# Antibody Fv designs against a DNA ligase BRCT domain

The target is the BRCT domain of DNA ligase from Protochlamydia amoebophila.

Target sequence: FTNHAFQGKIFVLTGSLEHYTRQSAASLIKERGGKVSDSVSRKTNYVVAGAEPGSKLDKARTLGIPVLNEKEFISLCH

Starting Fv, with heavy chain (HC) and light chain (LC) each numbered sequentially: VH: EVTLKESGPALVKPTQTLTLTCTFSGFSDTTDNIGVGWIRQPPGKALEWLANIYHDDEKFYNPSLKNRLTISKDTSKNQVVLTMTNMDPVDTATYYCARSLSVLFSVWGQGTMVTVSS VL: DIQMTQSPSSLSASVGDRVTITCLASEDINLLLAWYQQKPGKAPKLLIYAARNLQSGVPSRFSGSGSGTDYTLTISSLQPEDFATYYCQQGDWSSSTFGGGTKVEIK

Co-folded model of the target and the binder:
Amino acid sequence: FTNHAFQGKIFVLTGSLEHYTRQSAASLIKERGGKVSDSVSRKTNYVVAGAEPGSKLDKARTLGIPVLNEKEFISLCH
Amino acid sequence: EVTLKESGPALVKPTQTLTLTCTFSGFSDTTDNIGVGWIRQPPGKALEWLANIYHDDEKFYNPSLKNRLTISKDTSKNQVVLTMTNMDPVDTATYYCARSLSVLFSVWGQGTMVTVSS
Amino acid sequence: DIQMTQSPSSLSASVGDRVTITCLASEDINLLLAWYQQKPGKAPKLLIYAARNLQSGVPSRFSGSGSGTDYTLTISSLQPEDFATYYCQQGDWSSSTFGGGTKVEIK
Repeated sequence: FTNHAFQGKIFVLTGSLEHYTRQSAASLIKERGGKVSDSVSRKTNYVVAGAEPGSKLDKARTLGIPVLNEKEFISLCH
Repeated sequence: EVTLKESGPALVKPTQTLTLTCTFSGFSDTTDNIGVGWIRQPPGKALEWLANIYHDDEKFYNPSLKNRLTISKDTSKNQVVLTMTNMDPVDTATYYCARSLSVLFSVWGQGTMVTVSS
Repeated sequence: DIQMTQSPSSLSASVGDRVTITCLASEDINLLLAWYQQKPGKAPKLLIYAARNLQSGVPSRFSGSGSGTDYTLTISSLQPEDFATYYCQQGDWSSSTFGGGTKVEIK
């Protein structure tokens, strides 16, 4: 509640992150006012892709949604 | 093949309402996550976004112009219609429609030139 | 409102030169940026989306980079068919803002 960097932003997480679980990455997003969705849509702002991402990565590319690796995602958290 | 084509008057008098129609093919305006947008460009100047309408009929307008703009769609005709009220000579521009994917304008029409003068 | 400042407004370069065009946003836009090419008398054409992803059919000499507020379009080896005006665009599903454009002229 002291950081609103992701206010109004919708994230989708896919694949395996190196230093965070899905749950802990989701917590980072929610703590900053963001939301996590299970599916990619035109309203998705970012897809965070770890190792072995599935079809969500393909949909992000089709819709033109930025795909972040773990390092880029953590950089946005600061 | 995705195509879009703008149609409407080439000349409009000040204070009149402009009605532009975008006729498209090669995609459906009911396909999940798909939209159509309008963008204009005054001669020799930058592009300016006007409005978007999405598959679920959700609409968005440039805040500086939203009291003058209305966007709607007719799925049975593969058409999107833009109206802009109270035209002024500063509104002289080429008007484009384009297929929207999220914020991207992936395919554009050729544009139609609209001149506003007495 | 987010403002996009594009520079330079125009440039001249020779075939084979590396060309760089910059777009500055008034606040963090965090990769929500696209680049378009427009030739005289033609509609714009999407080149790059999500700051760095090349649209299908666009030559590999085009690339995008940047983060935060600062974004760059690079043409690694300018070709005669690349003379055009280039626009950046930021936005999301609800709004959009274009930069002022950069006209690239071939010497």

Every structure and outcome here reflects a computed view of the interface, not a laboratory measurement.

## The light and heavy loops around target P66 and R42

According to the prediction, LC L31D makes the binder far worse at holding the target. The CDR-L1 leucine rests against P66 in a target loop, and with aspartate the Fv cannot be placed reliably. A charge probably suits this nonpolar contact poorly, and the leucine stays.

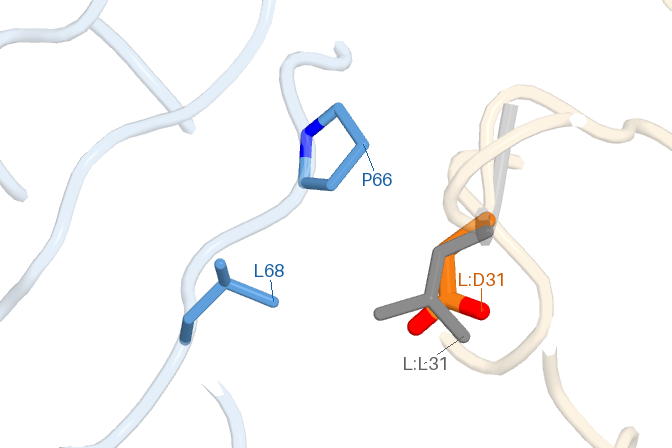
LC L31D laid onto the earlier design's pose, with the old side chain gray, the new one orange, and target P66 and L68 blue. Here and below, any dashes link polar atoms that lie close in one sampled model; the discussion ignores those that don't recur across predictions.

With HC Y54F, predicted binding stays about where it was. Both rings lie against target R42 from CDR-H2, which suggests that the tyrosine hydroxyl adds little. The mutation is not kept.

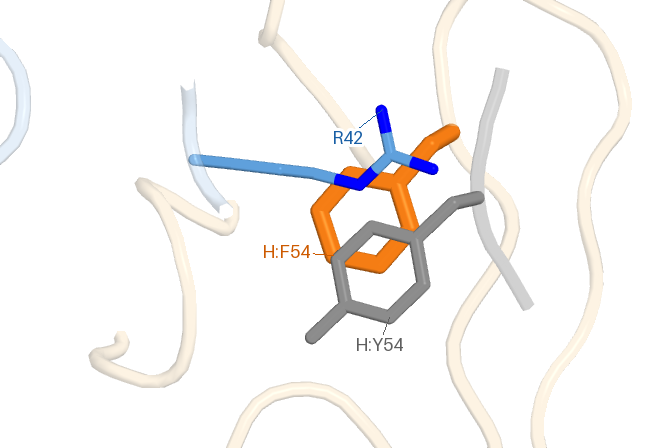
HC Y54F beside target R42.

As for HC S102K, modelled binding is essentially unaffected. The CDR-H3 serine touches target R42 and hydrogen-bonds to its backbone. Lysine does the same, while also bonding to the backbone of target T44 and reaching I65. Elsewhere, the backbone of LC N30 loses its hydrogen bond to target Y46, so gains and losses may cancel. Serine stays.

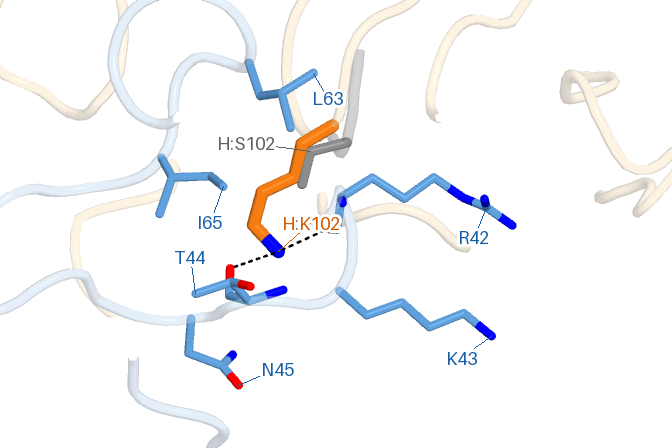
HC S102K among target residues including R42, T44 and I65.

The HC L104I variant's predicted grip on the target is hardly tighter or looser than before. Leucine in CDR-H3 sits against target G64, whereas isoleucine only grazes it. That contact appears to matter little, and the mutation is set aside.

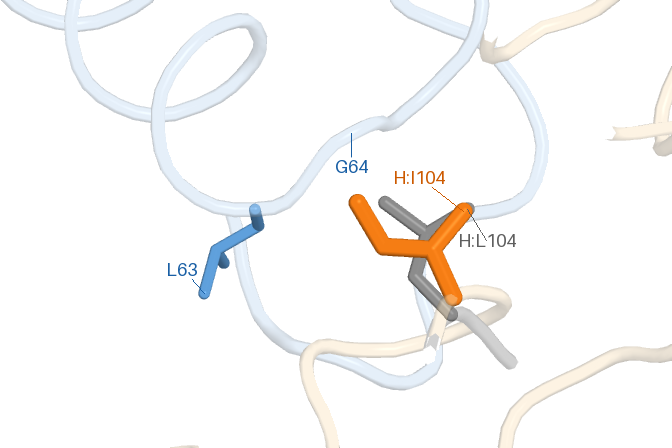
HC L104I near target L63 and G64.

LC I29V gives a design expected to bind about as tightly as the best design so far, which is still the starting Fv. This CDR-L1 isoleucine only brushes target Y46, and the shorter valine makes no lasting contact. There seems to be little to lose here, and isoleucine remains.

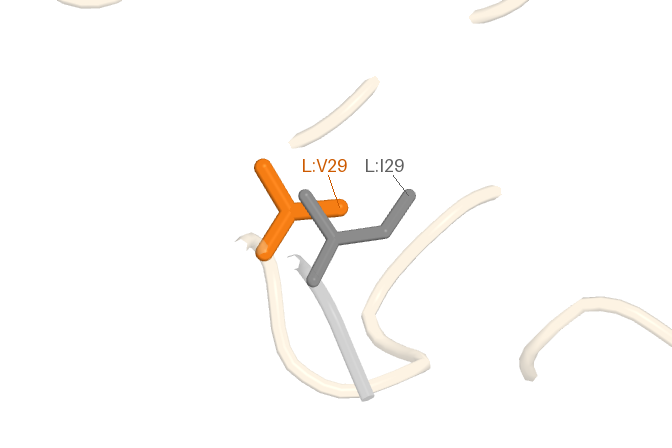
LC I29V, with no target residue close enough to be drawn.

The prediction is that HC Y54E leaves the binder much less able to hold the target. The tyrosine ring lies against target R42, while the glutamate variant has no dependable bound arrangement. Glutamate could in principle pair with arginine, but HC D56 and E58 already do so. Since phenylalanine is tolerated, the likely problem is losing the ring, perhaps along with crowding negative charges together. The mutation is dropped.

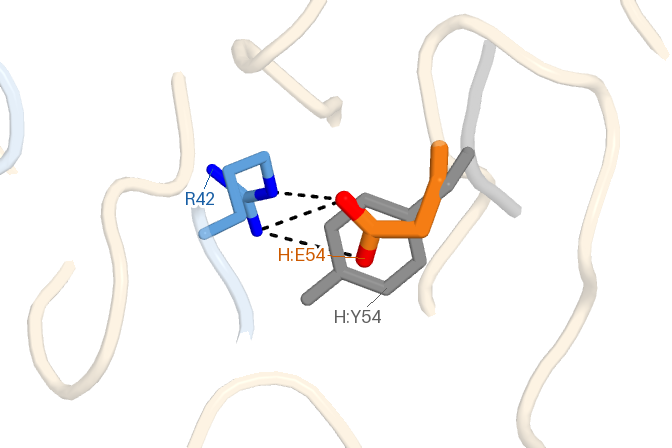
HC Y54E beside target R42.

## The light chain along target T44 to P66, and CDR-H1

With LC L32R, predicted binding goes up sharply. The CDR-L1 leucine contacts target P66. Arginine keeps that contact and adds a hydrogen bond to the backbone of target T44, although the backbone bond from LC N30 to target Y46 disappears. Its long stem and polar tip may suit a spot where a proline ring adjoins accessible backbone. This becomes the best design so far.

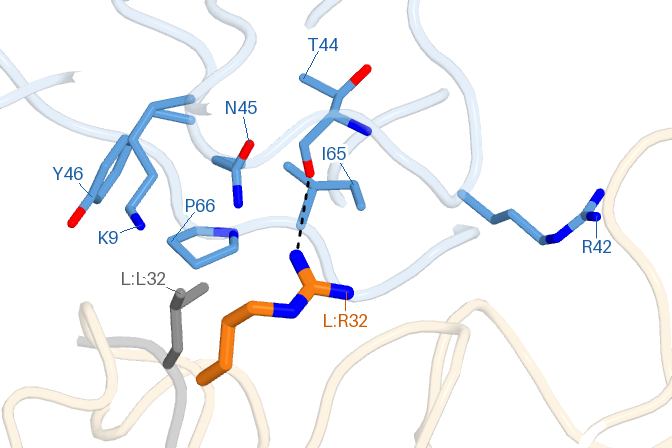
LC L32R with nearby target residues, including T44, Y46 and P66.

In the case of LC R32Y, computed binding suffers greatly. Like arginine, tyrosine touches target P66 and bonds to the T44 backbone. It also contacts and hydrogen-bonds to target N45, and LC N30 regains its bond to target Y46. These contacts do not explain the drop, but they suggest that the T44 bond alone is not arginine's advantage. Arginine is retained.

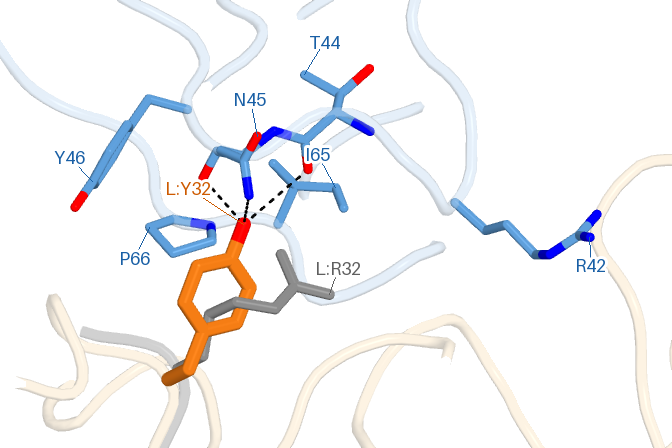
LC R32Y with target residues including T44, N45 and P66.

The modelled grip of the HC N33V + LC W93L variant is looser than before. In CDR-H1, asparagine touches target S41, R42 and L63 and bonds to the R42 backbone, whereas valine merely leans on R42. In CDR-L3, tryptophan spans target R42 and K43, but leucine reaches only K43. Both mutations thin the coverage of the same target loop, so neither can be blamed alone. Neither is kept.

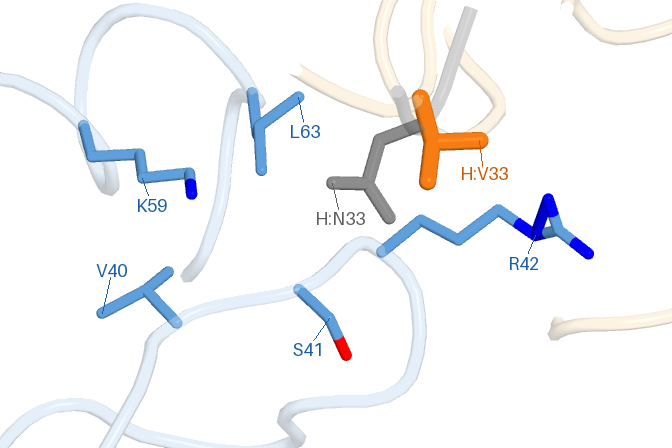
HC N33V with target residues including S41, R42 and L63.

LC A50V yields a design predicted to bind more loosely than the best design so far. The CDR-L2 alanine sits against target P66. Valine touches both P66 and G64, but the framework residue LC Y49 loses its own contact with target G64. The branched side chain may crowd a close fit, and alanine stays.

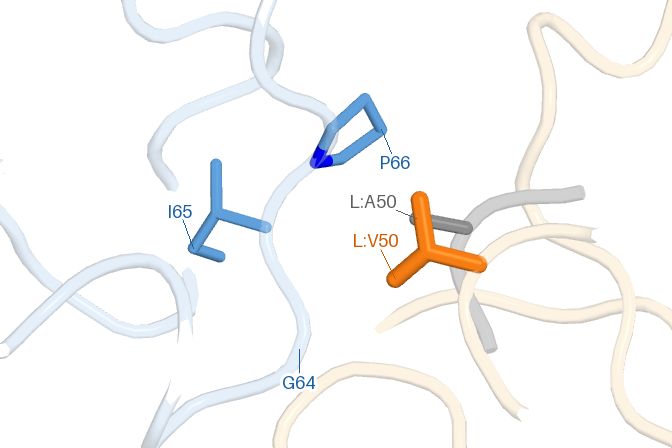
HC-distal CDR-L2 mutation LC A50V beside target G64, I65 and P66.

## The heavy loops and LC 32 around target R42 and G64

According to the prediction, HC S102P + LC R32Y makes the binder far worse at holding the target. Beforehand, the serine bonds to the backbone of target R42, and the arginine bonds to that of target T44 while touching P66. The variant has no trustworthy placement from which to read new contacts. LC R32Y is very costly by itself, so this design cannot reveal the proline's share. Both are discarded.

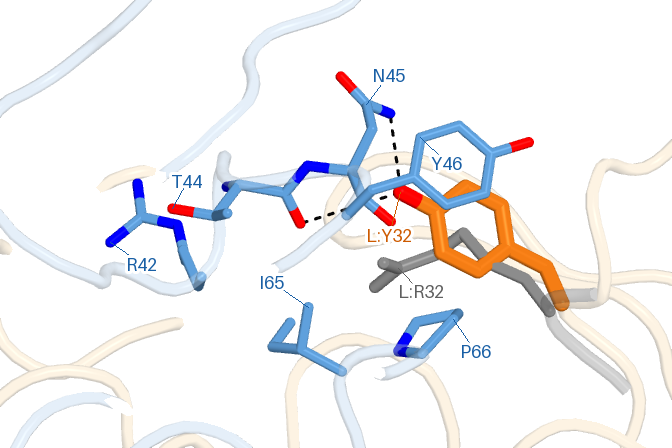
LC R32Y in the HC S102P + LC R32Y design, near target T44, N45 and P66.

With HC N33D, computed binding goes up. Aspartate is close to asparagine in shape, and it preserves the contacts with target S41, R42 and L63 and the bond to the R42 backbone. Its charge adds salt bridges to target R42 and to K59 on a target helix, while neighbouring HC D32 gives up its bridge to K59. Matching these basic residues without sacrificing fit probably explains the gain. This is now the best design so far.

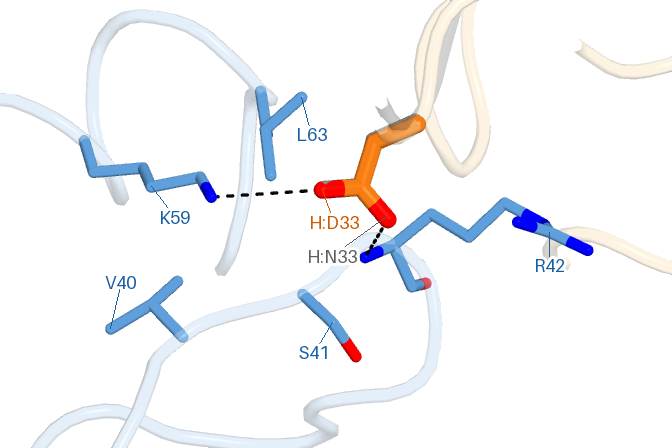
HC N33D among target V40, S41, R42, K59 and L63.

As for HC Y54W + HC V103Y, predicted binding improves. Tryptophan keeps an aromatic face against target R42. In CDR-H3, valine scarcely reaches target G64, whereas tyrosine lies against it and bonds to its backbone, which glycine leaves accessible. HC S102 also switches its hydrogen bond from the backbone of target R42 to that of L63, HC H55 loses a bond to target R42, and LC N30 gains contact with target K9. Neither mutation is tested alone, so the credit belongs to the pair, and both are carried forward.

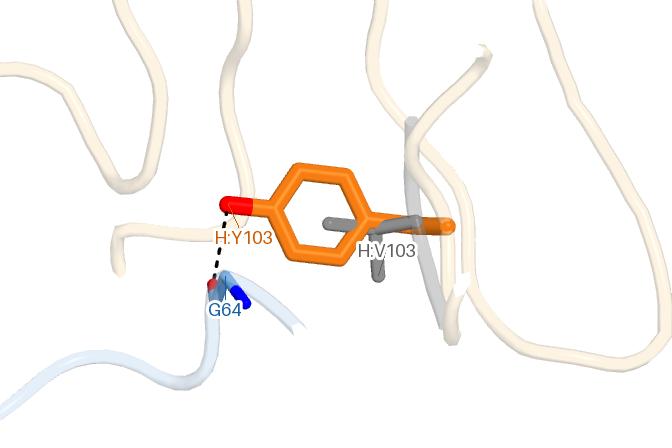
HC V103Y beside target G64.

The HC H55L + LC R32Y variant's expected grip is looser than before. The CDR-H2 histidine only skims target R42, and leucine has no persistent contact. LC R32 at this stage touches just target P66, while tyrosine adds contact with target N45 and bonds to the T44 and N45 backbones. The HC D32 backbone gains a bond to target R42, HC S102 trades its bond to target L63 for simple contact, and LC N30 leaves target K9. The loss fits the earlier tyrosine results, though HC H55L may contribute. Neither mutation is adopted.

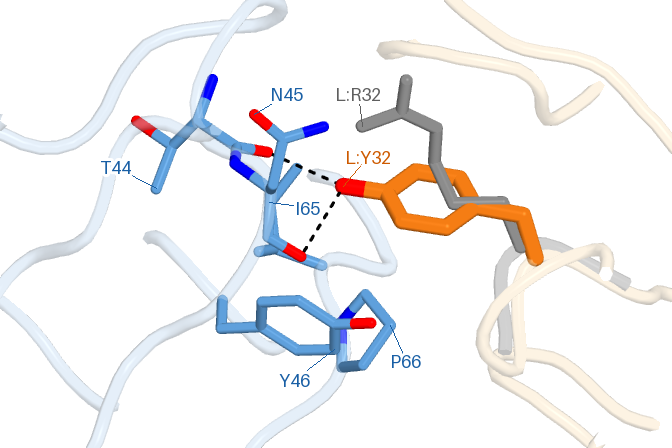
LC R32Y in the HC H55L + LC R32Y design, near target T44, N45 and P66.

HC S102P produces a design computed to bind more loosely than the best design so far. Serine touches target R42 and bonds to the L63 backbone. Proline nestles against target R42, L63 and I65 but cannot donate a hydrogen bond, and HC D33 loses its salt bridge to target R42. Since lysine is tolerated in the starting Fv, this position may need a hydrogen-bond donor or a less constrained backbone. Serine stays.

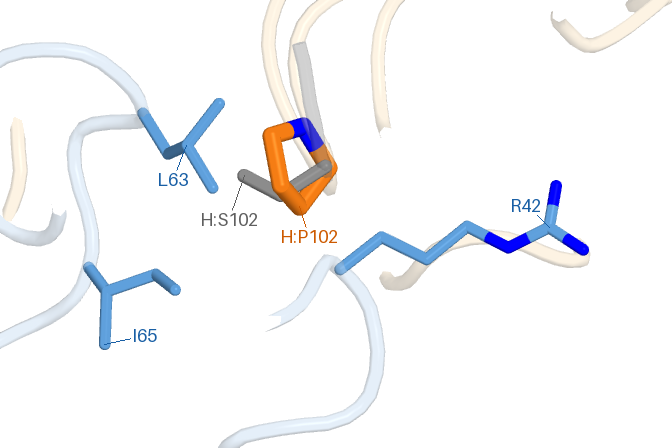
HC S102P with target R42, L63 and I65.

## The whole interface

The best design overall carries HC N33D + HC Y54W + HC V103Y + LC L32R. It is predicted to bind far better than the starting Fv, with a confidently modelled interface.

Final sequence: VH: EVTLKESGPALVKPTQTLTLTCTFSGFSDTTDDIGVGWIRQPPGKALEWLANIWHDDEKFYNPSLKNRLTISKDTSKNQVVLTMTNMDPVDTATYYCARSLSYLFSVWGQGTMVTVSS VL: DIQMTQSPSSLSASVGDRVTITCLASEDINLRLAWYQQKPGKAPKLLIYAARNLQSGVPSRFSGSGSGTDYTLTISSLQPEDFATYYCQQGDWSSSTFGGGTKVEIK

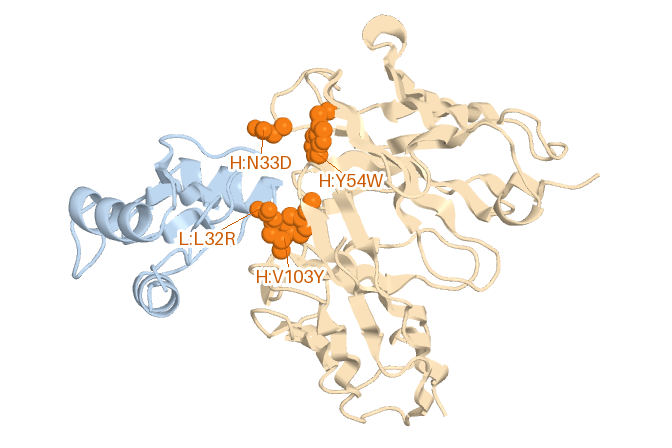
The whole final complex, with the target pale blue, the binder pale orange and the side chains that differ from the start as orange spheres.

The predictions favor surrounding target R42 with acidic and aromatic side chains. HC D33, D56 and E58 form salt bridges to it, with D33 also reaching target K59, while LC W93 and a ring at HC 54 lie against it. Tryptophan at HC 54 is favored together with HC Y103, which meets the backbone of target G64.

Around target P66, they favor nonpolar leucine at LC 31, small alanine at LC 50, and arginine over leucine or tyrosine at LC 32. LC R52 pairs with target E72 and bonds to the V67 backbone, though its importance is untested. Conservative swaps at HC 104 and LC 29 change little.

The predictions argue against aspartate at LC 31, glutamate at HC 54, valine at LC 50, proline at HC 102 and tyrosine at LC 32, even where the new side chain touches more of the target.